# Shaping a minibinder against ribosomal protein uS5

The target is uS5, a protein of the small ribosomal subunit. Its binding site spans several β-strands and neighbouring helices and loops, where nonpolar side chains lie beside charged ones.

Target sequence: MAGPQRRGSGAGGGERRDRKGRDGGPAAEKTAYVERVVAINRVAKVVKGGRRFSFTALVVVGDGDGTVGVGYGKAKEVPAAIAKGVEEAKKSFFKVPRIQGTIPHPITGERAAGVVLLKPAAPGTGVIAGGPVRAVLECAGVHDILSKSLGSSNAINIVHATVAALKGLQRPEEIAARRGLPLEDVAPAALLRARAGAGA

Starting minibinder, 74 residues: LSRNYSREELIEILKRMVALIRKAGVQGFDFEEDFTQAELRFMVEQAVAALEYFDSSDPEFGKEVERLFRELFN

In silico complex, binder last:
Amino acid sequence: MAGPQRRGSGAGGGERRDRKGRDGGPAAEKTAYVERVVAINRVAKVVKGGRRFSFTALVVVGDGDGTVGVGYGKAKEVPAAIAKGVEEAKKSFFKVPRIQGTIPHPITGERAAGVVLLKPAAPGTGVIAGGPVRAVLECAGVHDILSKSLGSSNAINIVHATVAALKGLQRPEEIAARRGLPLEDVAPAALLRARAGAGA
Amino acid sequence: LSRNYSREELIEILKRMVALIRKAGVQGFDFEEDFTQAELRFMVEQAVAALEYFDSSDPEFGKEVERLFRELFN
Repeated sequence: MAGPQRRGSGAGGGERRDRKGRDGGPAAEKTAYVERVVAINRVAKVVKGGRRFSFTALVVVGDGDGTVGVGYGKAKEVPAAIAKGVEEAKKSFFKVPRIQGTIPHPITGERAAGVVLLKPAAPGTGVIAGGPVRAVLECAGVHDILSKSLGSSNAINIVHATVAALKGLQRPEEIAARRGLPLEDVAPAALLRARAGAGA
Repeated sequence: LSRNYSREELIEILKRMVALIRKAGVQGFDFEEDFTQAELRFMVEQAVAALEYFDSSDPEFGKEVERLFRELFN
């Protein structure tokens, strides 16, 4: 076998049970990030003596716990393009409102020709998504969700549409405050009870 | 890649790797048959690296990649 293991060797690193008396710095750098490479494009340029190649990599990174980012790296070699994409994704991190592993309400995200519909789902449903959408949702730590990709099949557009949807989510508390309604009128009681338990 | 592959071998290797990348739904990484032998070898190396990083939730995809590597480099 030529290369390192694809799965479980490069991504995420285990949550650890390492330790008290921690080595290395504070806990921040020990967070196991989840990384997914969604697309790789080759770019060729005609120069004196042949072609020069470069590659772009579309990468999604998250903490599996509500934070996710998307990055786009370009380099002369694939591993370097991925590394640059990872660093750019970390600079673009945003928070995703979640209730017990799902999103608070249905939403559609759009970017260019990409259209992605997201809907909340019950615990145990899993992530029902095509690859690009799934990469974003899993990195964000969304565990139960329904999705549908409409329009473009371009992975870049699909990822950006998914990010647009996630950035448009409103927390139940924000919806209640904006509309002048009690929280229980905005979100189902079961979700509110689950949220209260998860918030401890 | 430790061994010297002929141009025709490199073309075959690259075609098979690109097919796996496309089967996973990844756009890009396109192949052109008019590459020089040096360019083909470089592209094969990058395709190998890409397959090592591409994450798929399909366990059968990982088996296909492993089988391909075993067939081509043994």

All structures and binding outcomes here are computed, and none has been tested by experiment.

In the starting model, a binder loop runs along target A39, I40 and R42 and reaches R51. The binder's second helix lies across target F53, F55, P79, V37 and I82. Each mutant is compared with the parent, meaning the best design so far.

## 1. F29Q

F29Q makes predicted affinity much lower. In the parent, this loop phenylalanine rests against target I40 and F55, and its backbone hydrogen-bonds to that of I40. The mutant cannot be placed reliably on the target. Glutamine could make the same backbone bond, so the loss of the nonpolar ring is the likelier cause.

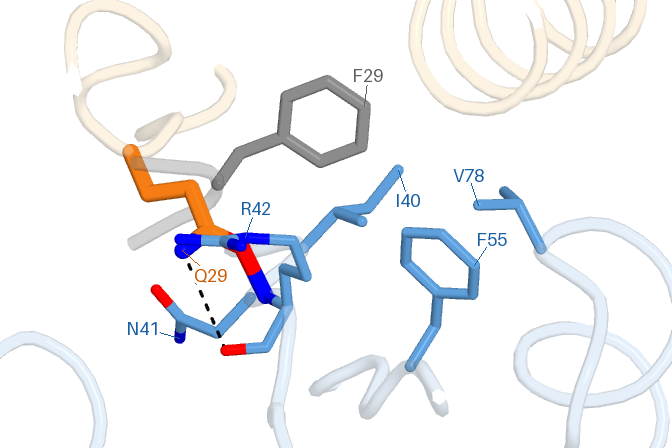
F29Q near target I40, N41, R42, F55 and V78, with the old side chain gray, the new one orange and target residues blue. These views use one predicted model apiece and draw its polar contacts as dashes; the text follows the consensus of the predictions, so the two can differ.

## 2. L51Q

L51Q is predicted to impair binding severely. Binder L51, in helix 2, has no persistent contact with the target, yet the mutant has no dependable binding mode. Contacts do not explain this; a polar side chain may disturb the binder's own packing.

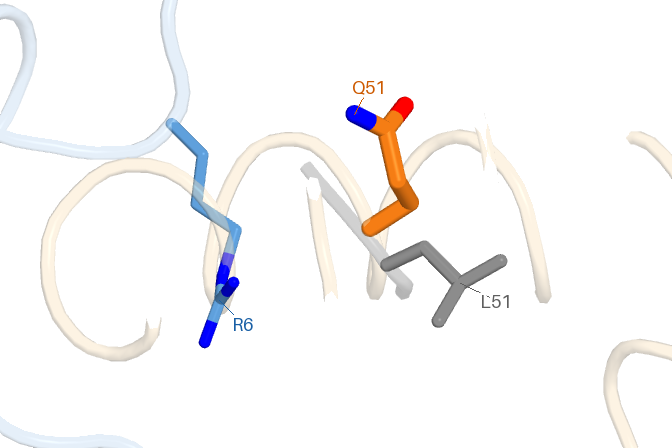
L51Q overlaid on the parent's pose, with target R6.

## 3. Q46M

With Q46M, predicted affinity falls sharply. The parent's glutamine, in helix 2, lies against target F55 and E77 and hydrogen-bonds to the backbone of V78. Methionine has similar reach but cannot donate that bond, which may be why its complex is uncertain.

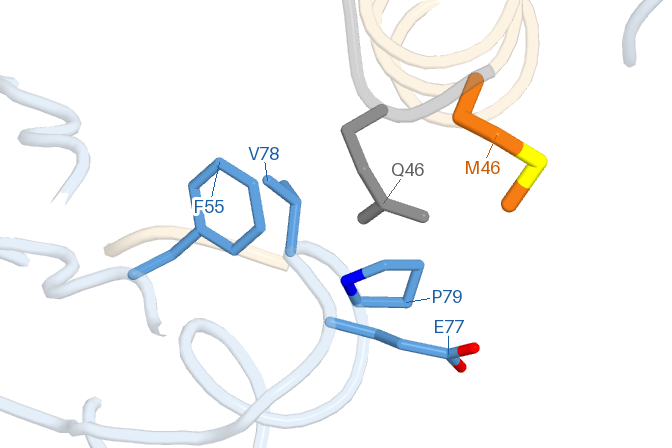
Q46M overlaid on the parent's pose, with target F55, E77, V78 and P79.

## 4. A49E

The A49E mutant has far lower predicted affinity. The small methyl group of binder A49 lets helix 2 sit against target P79, whereas the mutant finds no convincing fit. Glutamate is probably too long and too polar for this approach to a proline ring.

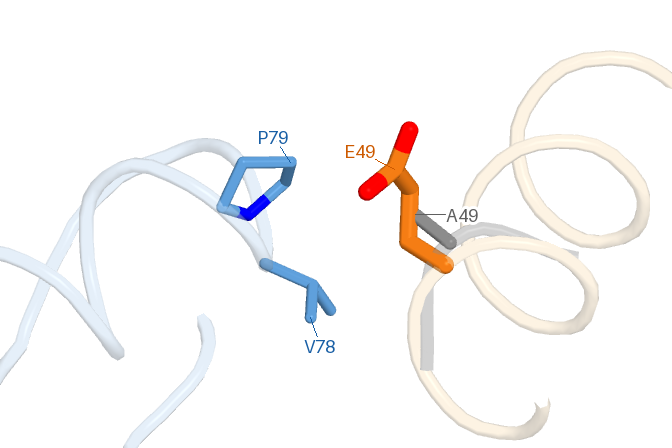
A49E overlaid on the parent's pose, with target V78 and P79.

## 5. V65Y

V65Y is predicted to impair binding greatly. Binder V65 belongs to helix 3 and makes no regular target contact, and the mutant's placement is unreliable. The effect is presumably indirect, perhaps because a bulky tyrosine crowds the binder's helices.

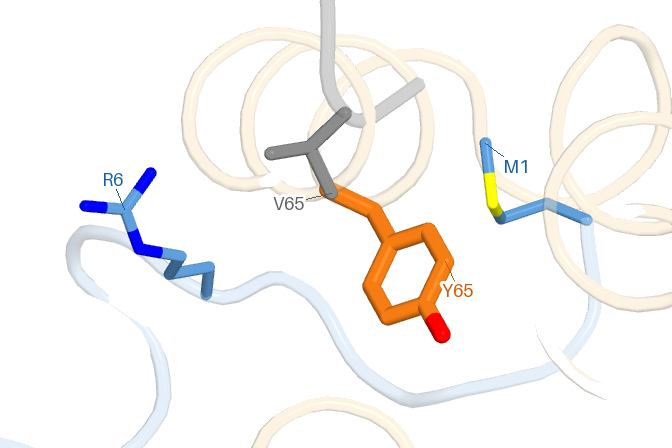
V65Y overlaid on the parent's pose, with target M1 and R6.

## 6. E39F

For E39F, predicted affinity is much lower. Binder E39, in helix 2, leans on target F53. Although two rings could in principle stack, no trustworthy complex emerges. Phenylalanine may fit poorly, and it removes a negative charge near target R51. The starting design remains the parent.

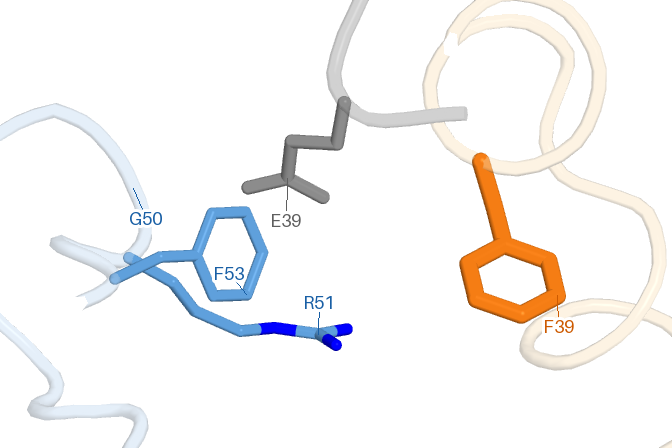
E39F overlaid on the parent's pose, with target G50, R51 and F53.

## 7. F54L

F54L is predicted to improve binding. The phenylalanine in helix 2 only grazes target V37, and the leucine has no lasting target contact. The binder shifts position, and its D34 loses a salt bridge to target R51. These contacts do not account for the gain, though a smaller side chain may let the helix settle better. This mutant becomes the parent.

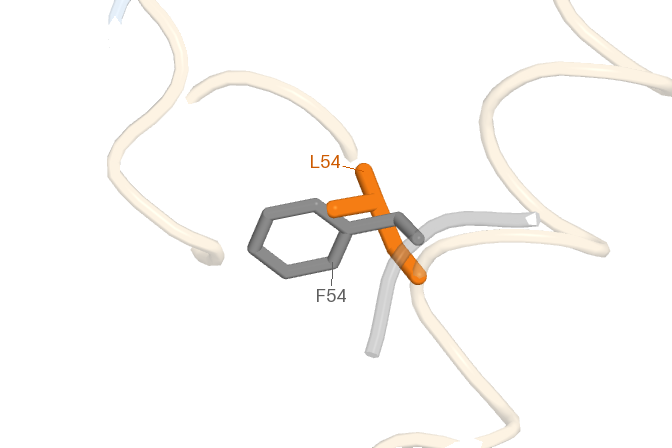
F54L with the earlier binder overlaid on the mutant's pose and no target residue near enough to draw.

## 8. D34W

D34W lowers predicted affinity by a large margin. In the parent, this loop aspartate only brushes target R51; with tryptophan, the binding mode is unresolved. So marginal a contact explains little, but the large ring may distort the loop, or the lost charge may matter at a distance.

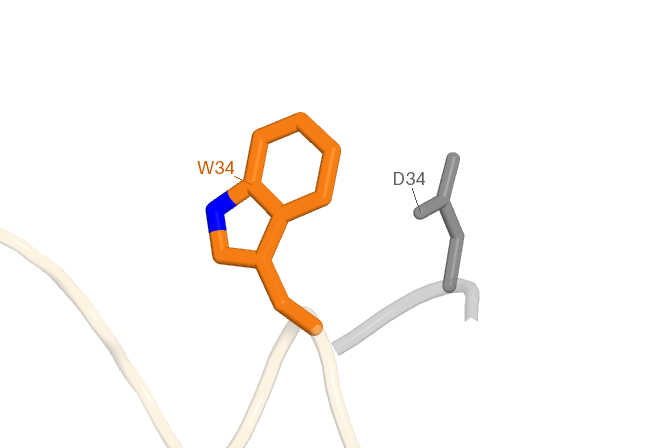
D34W overlaid on the parent's pose, with no target residue near enough to draw.

## 9. F35M

With F35M, predicted affinity is higher. The loop phenylalanine contacts target R42, R51 and F53. Methionine keeps R42 and F53 but releases R51, which gains a salt bridge with binder E32. A slimmer, flexible side chain plausibly preserves the nonpolar packing while leaving the arginine room to pair. The change is carried forward with F54L.

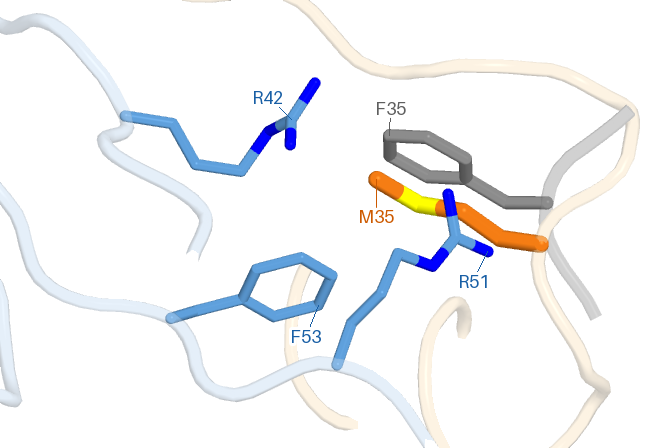
F35M beside target R42, R51 and F53.

## 10. F31E

F31E is predicted to impair binding. Binder F31 makes glancing contact with target R42, and glutamate forms no stable contact despite its complementary charge. The ring may instead help to hold the binder loop in shape.

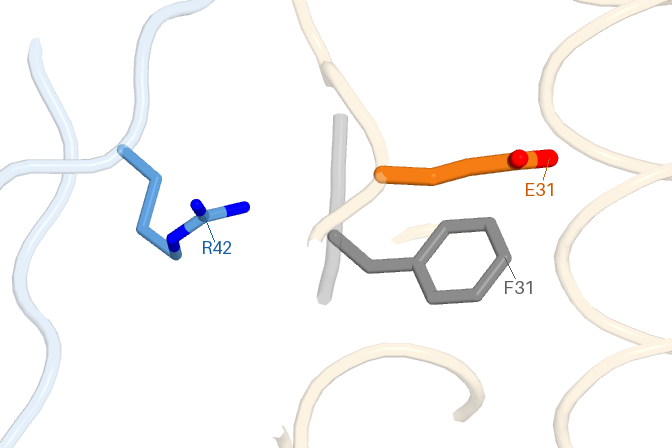
F31E beside target R42.

## 11. M43Y

The M43Y mutant has lower predicted affinity. Both side chains reach from helix 2 to target R42 and F55. Elsewhere, binder F29 gains contact with target V78, while binder M35 loses contact with R42. The rigid ring seems to rearrange its neighbours at a net cost.

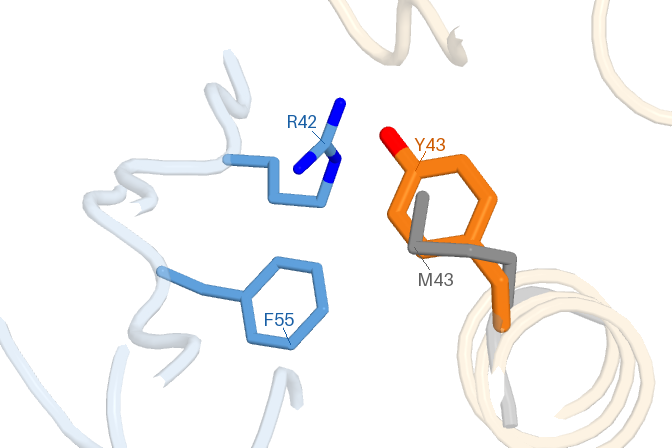
M43Y beside target R42 and F55.

## 12. Q46H

Q46H is predicted to impair binding strongly. Histidine lies against target F55, E77 and V78 but lacks glutamine's hydrogen bond to the V78 backbone. The salt bridge from binder E32 to target R51 also disappears. Together with Q46M, this suggests that the position needs a precisely placed amide, and that filling the space is not enough.

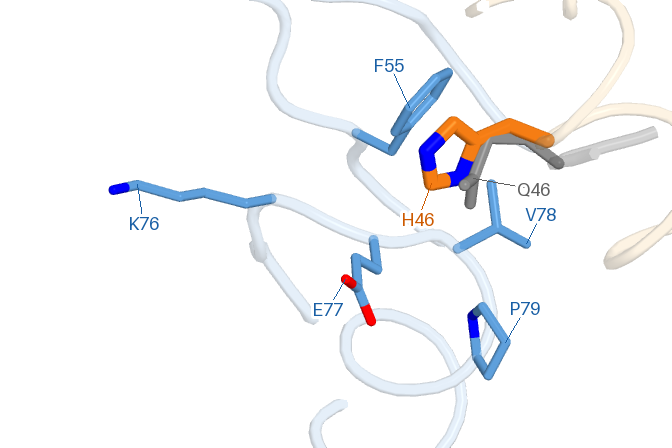
Q46H beside target F55, K76, E77, V78 and P79.

## 13. S57L

S57L gives higher predicted affinity. The serine in helix 2 has no consistent target contact, whereas leucine reaches target E35, and binder L54 now meets target V37. Leucine probably covers the hydrocarbon part of the glutamate, extending the interface along the strand. The change joins F35M and F54L in the parent.

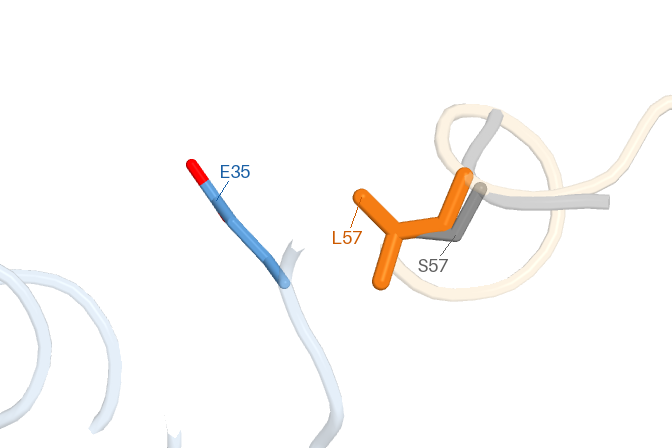
S57L beside target E35, with the earlier binder overlaid on the mutant's pose.

## 14. F42S

F42S leaves predicted affinity about the same. The phenylalanine in helix 2 touches target F53 and F55, and serine keeps neither contact, although binder Q46 gains packing against target V78. That gain may compensate, or neighbouring binder residues may already cover both rings adequately. The parent keeps F42.

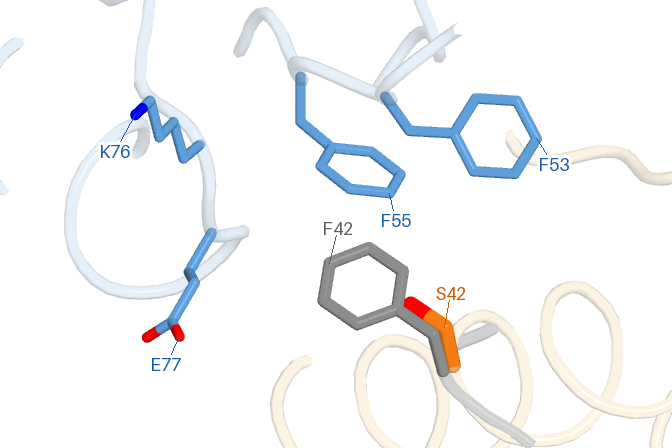
F42S beside target F53, F55, K76 and E77.

## 15. V26A

After V26A, predicted affinity is far lower. The parent's loop valine nestles among target V37, A39 and I40, while the mutant has no well-defined position on the target. Removing two methyl groups probably leaves this nonpolar patch underfilled, and the change is not kept.

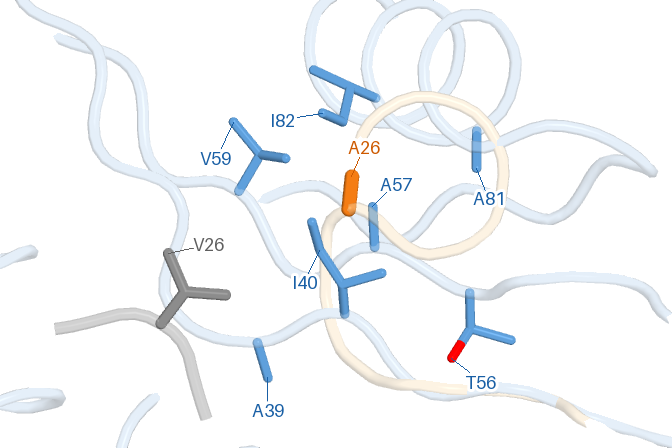
V26A overlaid on the parent's pose, with target A39, I40, T56, A57, V59, A81 and I82.

## The final design

The best design is F35M+F54L+S57L, with predicted affinity far higher than that of the start.

Final sequence: LSRNYSREELIEILKRMVALIRKAGVQGFDFEEDMTQAELRFMVEQAVAALEYLDSLDPEFGKEVERLFRELFN

Its interface is modelled with confidence. Binder Q27 pairs backbone to backbone with target V38 and I40, and binder Y53 hydrogen-bonds to target E35. Salt bridges link binder E32 to target R42 and R51, binder E39 to R51, and binder D55 to target R19.

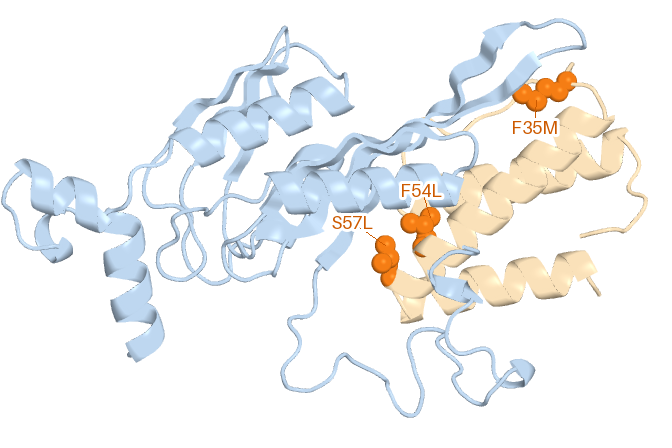
The final complex, with the target pale blue, the binder pale orange and the side chains changed by F35M+F54L+S57L as orange spheres.

## What uS5 wants from a binder

The predictions favor a loop that pairs with the target strand around I40 and covers it with nonpolar side chains, here binder V26 and F29. Near target R42, they prefer flexible methionines at binder positions 35 and 43 to the rings tried, with acidic neighbours to meet the arginines. Along helix 2, they favor glutamine at 46 for the target V78 backbone, a small residue at 49 against target P79, and leucines at 54 and 57 beside target V37 and E35. The ring at binder position 42 appears dispensable.

They argue against shrinking binder V26, making F29, F31 or A49 polar, replacing Q46, or exchanging D34 or E39 for large aromatics. Binder L51 and V65 are also best retained, since even residues without direct target contacts can strongly affect predicted binding.